Replacements in a minibinder against coenzyme PQQ synthesis protein D

Target, coenzyme PQQ synthesis protein D from Rhodocyclales: MATPLPPGPSIRPYPGRSLALSPAWDGDGAAVVFDRNSGDYWIVSPLAHEVVRRIVTTGQEDTAELVHHLTDAGSRTTDTETTVIGVIRELVQREILTDA

Starting minibinder, 94 residues: MKDEKEEYEEEVEEIQEELEELMKELEGEDEEEEKQPDLTAKIKRRTLLKILKKQLELVKESGDDDSLREYIEFIEEIIDAFKQQLKKNKKRRR

Computed backbone of the complex, before any changes:
Amino acid sequence: MATPLPPGPSIRPYPGRSLALSPAWDGDGAAVVFDRNSGDYWIVSPLAHEVVRRIVTTGQEDTAELVHHLTDAGSRTTDTETTVIGVIRELVQREILTDA
Amino acid sequence: MKDEKEEYEEEVEEIQEELEELMKELEGEDEEEEKQPDLTAKIKRRTLLKILKKQLELVKESGDDDSLREYIEFIEEIIDAFKQQLKKNKKRRR
Repeated sequence: MATPLPPGPSIRPYPGRSLALSPAWDGDGAAVVFDRNSGDYWIVSPLAHEVVRRIVTTGQEDTAELVHHLTDAGSRTTDTETTVIGVIRELVQREILTDA
Repeated sequence: MKDEKEEYEEEVEEIQEELEELMKELEGEDEEEEKQPDLTAKIKRRTLLKILKKQLELVKESGDDDSLREYIEFIEEIIDAFKQQLKKNKKRRR
């Protein structure tokens, strides 16, 4: 069996990271993501914070499921889904998370 | 018996003092890093501690005990990591 599932990126922490999160802070709802292993840290938007929180809690999650869960908290629109996908891409680009 | 806010104020005060000491230790390190070109988009460690110090105070004033505990635990992890980084850097310099 060549592949078990069709392509749909599974999002997980970047290899070798042990991510910790601050609570969202007052005002704009931003938070800190910290990698215990490297000492790297990032200030992330409220949406990015929720993405990372879900991945840390679940271990990994499909992009479609992430989009679904994060848009269910409010109105589901094309703009909302595009925003979630963009946040996931940025987290992958910064090597906080990975889609590989 | 002390009221709940006095107990949290003492714990927050201890953490705030630790943050201030760590920020002083980072002051020289931040100046050296500012002289070097850096391709990373990360904020400076001292700036992060300043933000966390302010947020810890705001959360304490809010009375949200769950958030306060989460901040204390997170800040302790940051303090430990930065102290370890500073210990490694001092060994390299010496």

The site centred on the target's strand residues V32, F34 and Y41, bordered by one loop carrying P23, W25 and D26 and another carrying R36, N37 and S38. The binder met this surface with its second and third helices. All structures and binding outcomes described here were computed, and none came from an assay.

The first mutant, E77F/A81V, changed binder helix 3, where E77 formed a salt bridge with target R36 and A81 lay against target F34. Our model suggested that the pair hindered recognition of the target, and the starting design was retained. V81 still met target F34, but F77 only grazed the target, so the lost charge pair was a plausible cause.

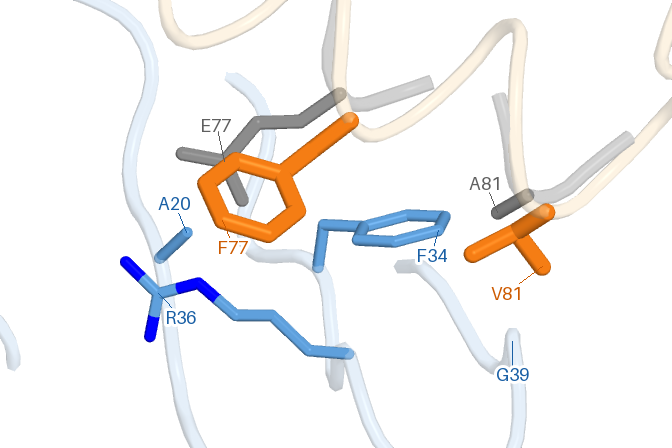
E77F/A81V near target F34 and R36, with old side chains gray, new ones orange and target residues blue. Throughout, dashed lines are the polar contacts of just the one model drawn; the text goes by what most predictions agree on, which may be fewer bonds.

S67K/I78V also altered helix 3, where S67 just reached target P23 and I78 rested on target F34. The pair appeared to leave predicted affinity higher, and this became the best design so far. K67 lay along target P23, hydrogen-bonded to the target's A24 backbone and paired with its D26, while V78 kept the old contact. A long, positive side chain reaching an acidic loop could explain the gain, although neither replacement was tested alone.

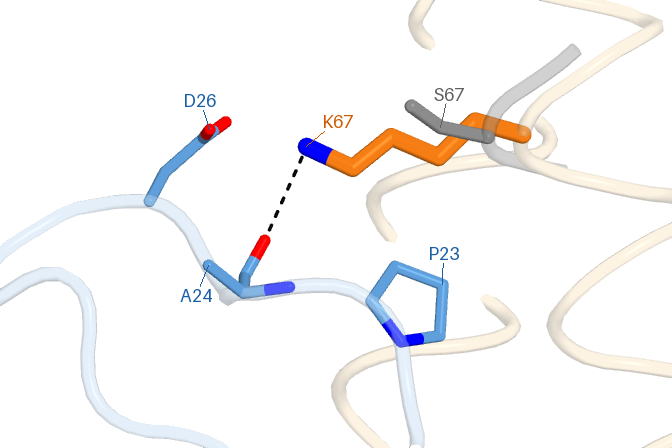
S67K beside target P23, A24 and D26.

K42Q/L52S/Y71F/V78Q spanned both binding helices. K42, Y71 and V78 had touched target Y41, P23 and F34 respectively, and L52 had grazed target V32. Predicted affinity fell steeply relative to the best design so far. F71 and Q78 kept their partners, but Q42 and S52 had no stable ones. The binder shifted, gaining some contacts elsewhere but losing backbone hydrogen bonds to target Y41. Polar groups at the formerly hydrophobic positions 52 and 78 may have unsettled the packing.

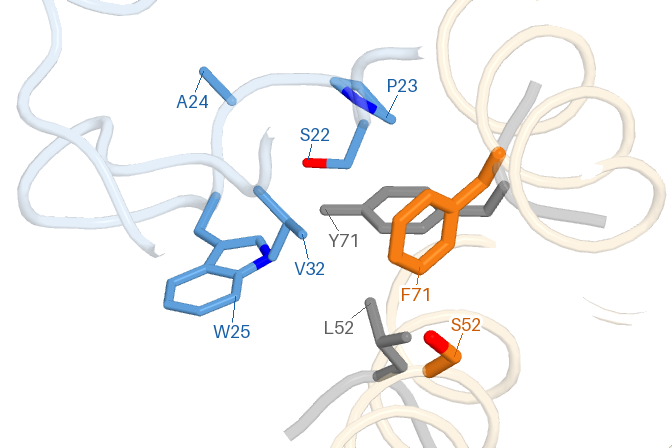
Y71F and L52S with target P23, W25 and V32.

In Q55E/F74M, the original Q55 leaned on target W25, and F74 sat among target A20, L21, S22, V32 and F34. Per the model, binding moved downward from the best design so far. E55 stayed on target W25, whereas M74 no longer engaged target A20 or F34. The slender methionine probably covered this patch less fully, though the new charge at 55 may also have mattered.

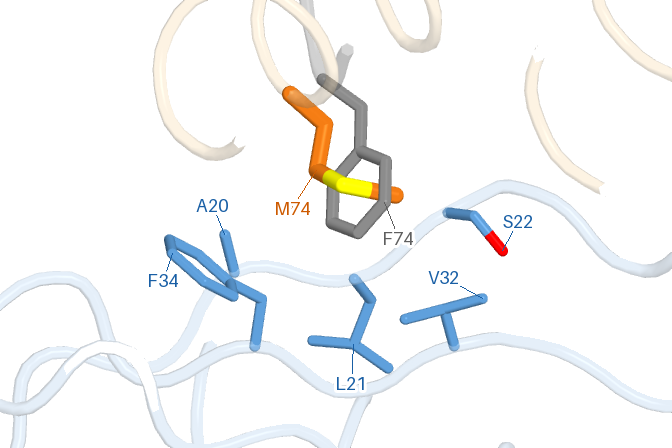
F74M among target A20, L21, S22, V32 and F34.

Next came L48F/L52E/Q55S/E77F. L48 had rested on target V32 and Y41, L52 had brushed target V32, Q55 had met target W25, and E77 had paired with target R36. Our model suggested that this set greatly hindered recognition. F48 kept the leucine's partners, but S55 scarcely reached target W25, F77 could not form the salt bridge, and E52 put a charge near hydrophobic side chains. Any of these could have contributed.

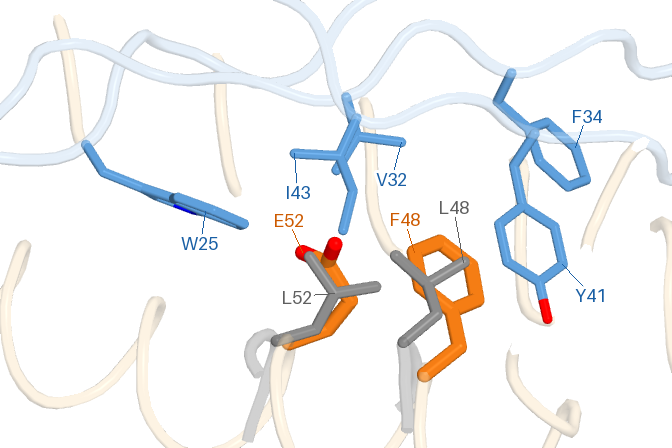
L48F and L52E near target W25, V32, F34 and Y41.

K44F/L48E changed helix 2, where K44 skimmed target Y41 and L48 covered target V32 and Y41. It seemed to leave predicted affinity far lower. The model could not place the binder reliably, so no new contacts could be read. Burying a carboxylate against valine and tyrosine would be costly, which made L48E the likelier cause.

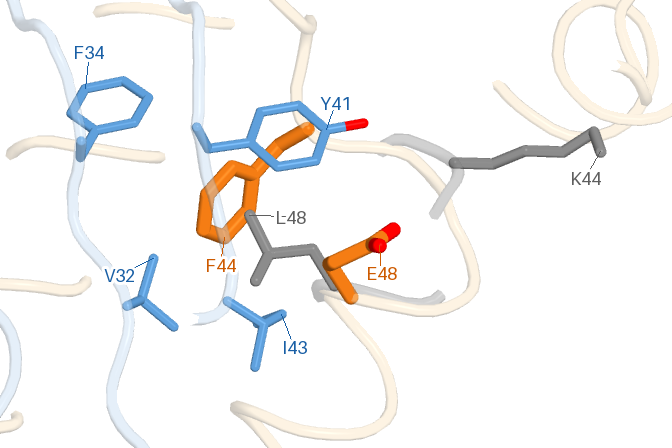
K44F/L48E laid onto the earlier design's pose, near target V32, F34 and Y41.

Y71M/F74S replaced two rings on helix 3: Y71, on target P23, and F74, on the target patch between A20 and F34. For this mutant, computed affinity dropped far below that of the best design so far. No dependable binding arrangement emerged. Serine was probably too small and polar for the patch, although its effect could not be separated from that of Y71M.

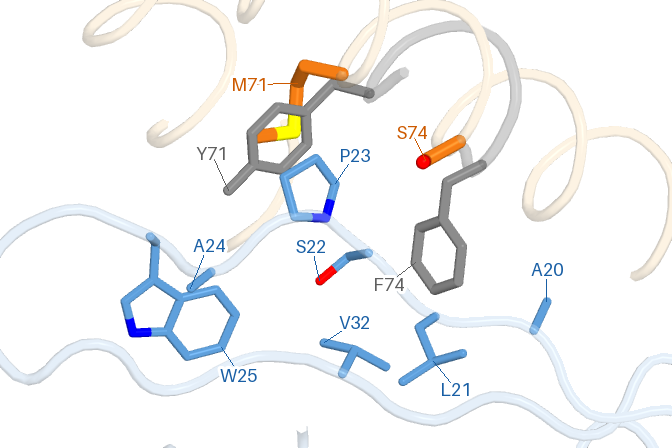
F74S and Y71M with target A20, L21, S22, P23 and V32.

V59F/Y71L combined a helix 2 position that had no lasting target contact with the tyrosine on target P23. Modelled binding moved upward, and both replacements were carried forward. F59 now reached target P23, W25 and D26, and L71 touched target W25 as well as P23, while binder I51 drew away from that tryptophan. Together the new side chains appeared to give the loop a broader hydrophobic cover.

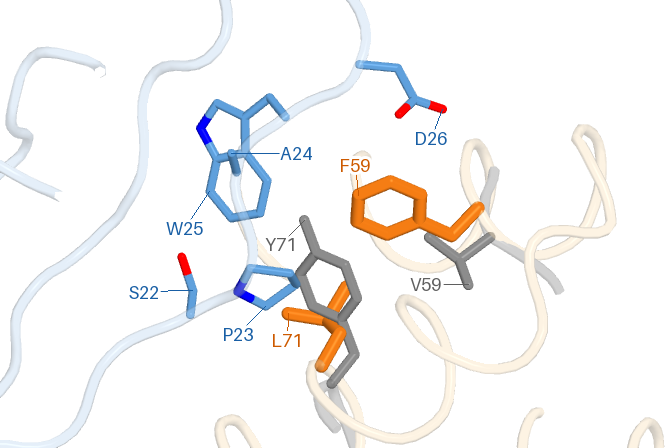
Y71L and V59F around target P23, W25 and D26.

Q55E/F59N changed the glutamine on target W25 and the newly added phenylalanine on the same loop. Our model suggested poorer recognition than with the best design so far. E55 held its contact, but N59 made no steady one. Binder L71 also lost target W25, and binder K42 lost its salt bridge to target D40. This fitted a role for the ring at 59, though Q55E had now appeared in two weaker mutants.

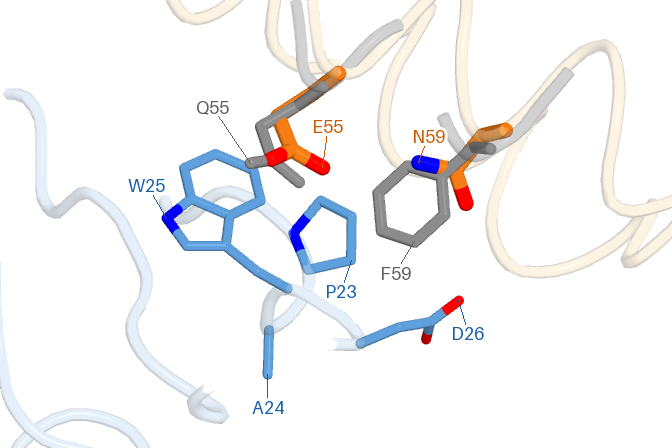
F59N and Q55E beside target P23, W25 and D26.

Before K44R/L71K, K44 had only brushed target Y41, while L71 lay on target P23 and W25. The pair appeared to leave predicted affinity lower. R44 gained a salt bridge to target D40 and hydrogen bonds to target Y41, but binder K42 and I43 lost their respective links to those residues. K71 kept the leucine's partners. The new bonds may merely have displaced old ones, while a charge at 71 probably suited the nonpolar rings poorly.

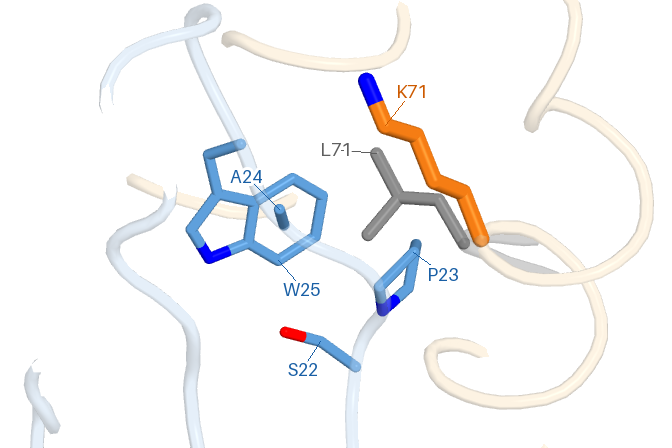
L71K next to target P23 and W25.

L48P/F74R replaced two binder residues that shared target V32, with L48 also on target Y41 and F74 spread over its patch. Expected affinity fell sharply relative to the best design so far. The model found no trustworthy placement for the binder. Proline could have distorted helix 2, and arginine would have brought a charge onto a largely nonpolar surface.

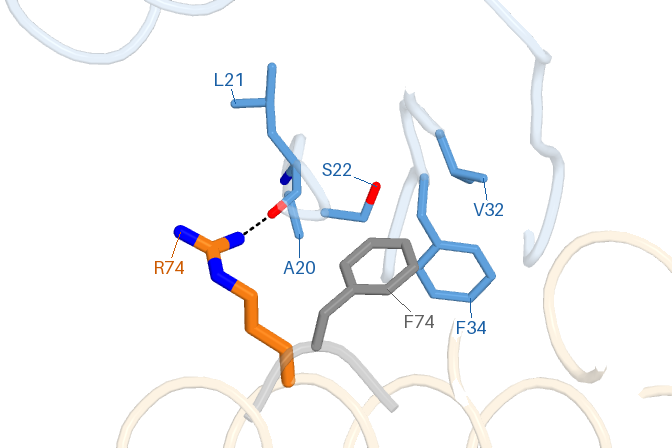
F74R with target A20, L21, S22, V32 and F34.

In I51M/F74L, the old I51 lay at the edge of target W25 and F74 occupied the same patch as before. Per the model, binding moved neither clearly up nor down, and the mutant was not kept. L74 retained all the phenylalanine's partners and M51 reached target W25 and I43, but binder K67 lost its polar bonds and L71 lost target W25. Leucine seemed an adequate filler at 74 in this setting, with gains and losses elsewhere perhaps cancelling.

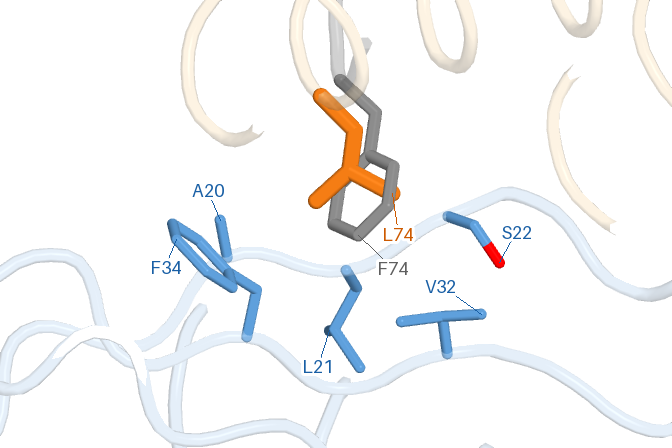
F74L among target A20, L21, S22, V32 and F34.

K42E/S62L/E70A/F74Y followed. K42 had engaged target D40 and Y41, S62 had grazed target D26, E70 had touched target P23, and F74 had filled its patch. Our model suggested that recognition was severely hindered. A70 and Y74 kept their partners and L62 met target D26, but E42 and its binder neighbour I43 lost their hold. Repulsion from target D40 or burial of the tyrosine hydroxyl might have been responsible.

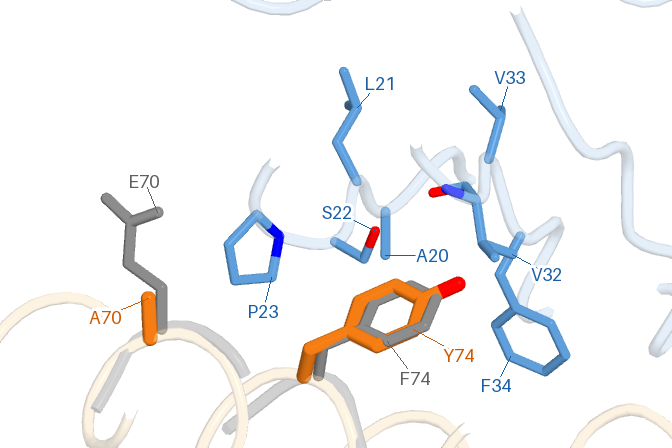
F74Y and E70A near target A20, P23, V32 and F34.

L48M/Q55R/L71N/F74R altered L48 on target V32 and Y41, Q55 and L71 around target W25, and F74 on the target's strands. It seemed to leave computed affinity much lower. The complex was too uncertain to assign contacts. Both mutants containing F74R had now behaved this way, consistent with a need for a nonpolar residue there, although each carried other replacements.

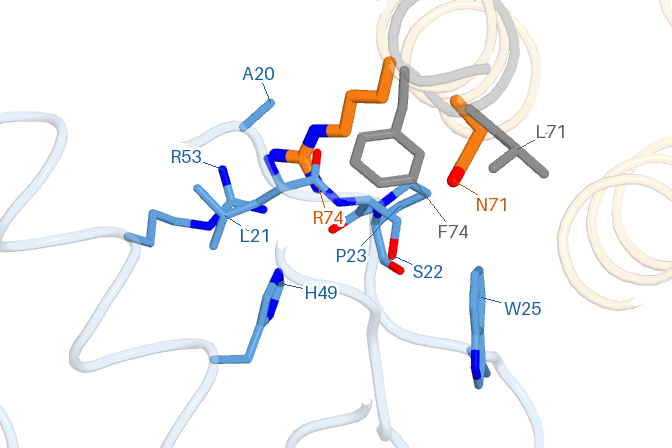
F74R and L71N laid onto the earlier design's pose, near target A20, L21, P23 and W25.

In D30I/E34K/A81V/Q85K, binder D30 and E34 had no regular partners, A81 touched target F34, and Q85 hydrogen-bonded to the backbone of target S38. Modelled binding moved upward, making this the best design so far. V81 spanned target F34 and R36, and K85 bonded to the backbone of target N37 while resting on target S38. I30 and K34 stayed unengaged. Binder K44, L48 and F82 gained contacts as binder K42 and I43 lost some. A closer fit at this end of helix 3 was plausible, but no single replacement could be credited, and A81V had earlier been part of a weaker mutant.

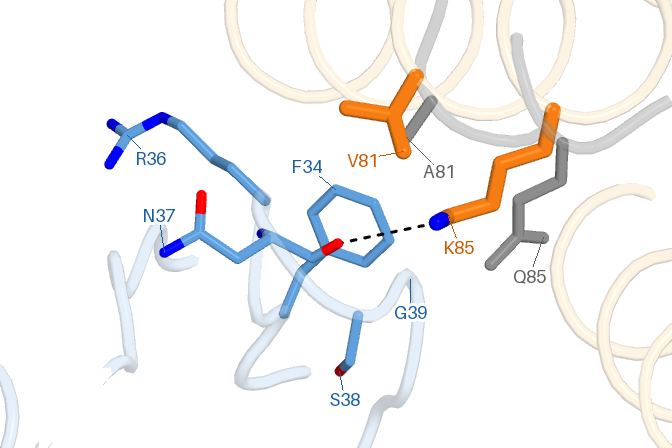
A81V and Q85K beside target F34, R36, N37 and S38.

D64N/E70Q neutralised two binder acids: D64, in a loop without steady target contact, and E70, which touched target P23 and by now paired with target R53. Our model suggested that recognition was essentially unaffected, so the pair was not adopted. Q70 kept target P23 without the salt bridge, and N64 just reached target D26. The bridge may have been worth little, or reduced repulsion near target D26 may have offset its loss.

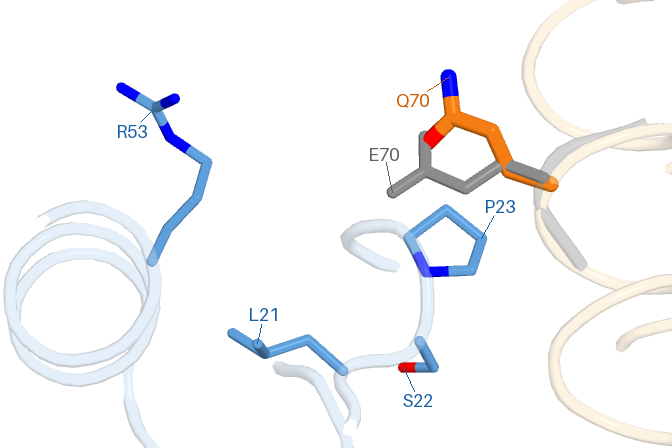
E70Q with target P23 and R53.

L48I/F59G/E70M/E77M changed L48 on target V32, F34 and Y41, F59 on the target's W25 loop, and the glutamates paired with target R53 and R36. Predicted affinity fell far below that of the best design so far. I48 missed target F34, G59 hardly met target W25, and the methionines made contact without salt bridges. Binder S62 and K67 settled onto target W25, but K67 lost target D26. Less hydrophobic cover and fewer charge pairs probably acted together.

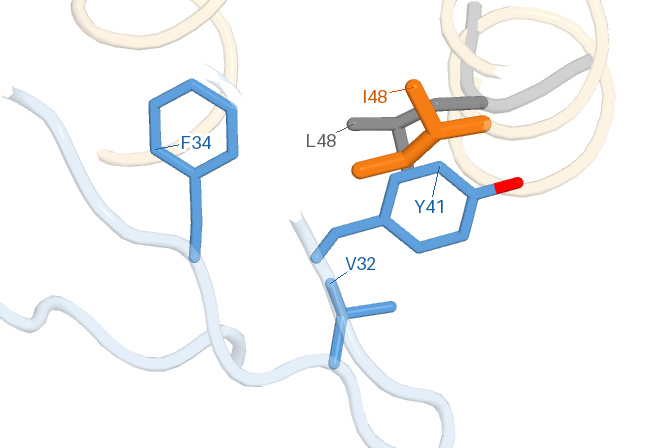
L48I against target V32, F34 and Y41.

The best design overall carried D30I/E34K/V59F/S67K/Y71L/I78V/A81V/Q85K and was predicted to bind far better than the start, with a confidently modelled interface.

Its sequence: MKDEKEEYEEEVEEIQEELEELMKELEGEIEEEKKQPDLTAKIKRRTLLKILKKQLELFKESGDDDKLRELIEFIEEVIDVFKQKLKKNKKRRR

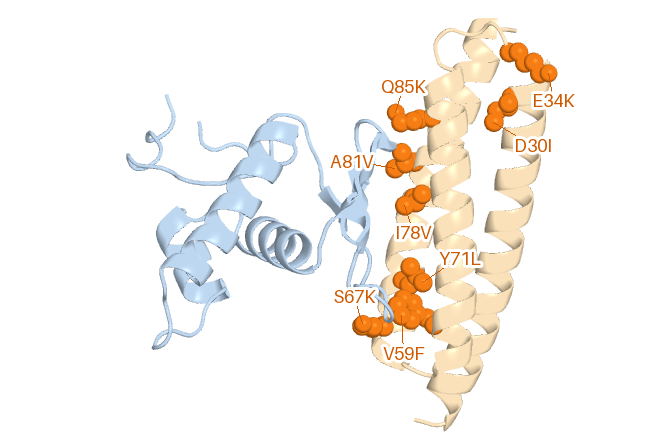
The whole final complex, with the target pale blue, the binder pale orange and side chains that differ from the start as orange spheres.

The predictions favored a hydrophobic centre, with binder L48 on target V32, F34 and Y41, phenylalanine or possibly leucine at binder position 74, and binder V78, V81 and F82 around target F34. Over target P23 and W25 they favored the binder's bulky, nonpolar F59 and L71, alongside Q55. At the rim, the preferred design paired binder K67 with target D26 and binder E77 with target R36, while binder K44 and K85 hydrogen-bonded to target Y41 and N37. The charge at binder position 70 seemed dispensable.

The predictions disfavored mutants with charge or proline at binder position 48; serine, arginine, methionine or tyrosine at 74; asparagine or glycine at 59; lysine or asparagine at 71; or no acid at 77. Because replacements always came in groups, each of these preferences remained an inference.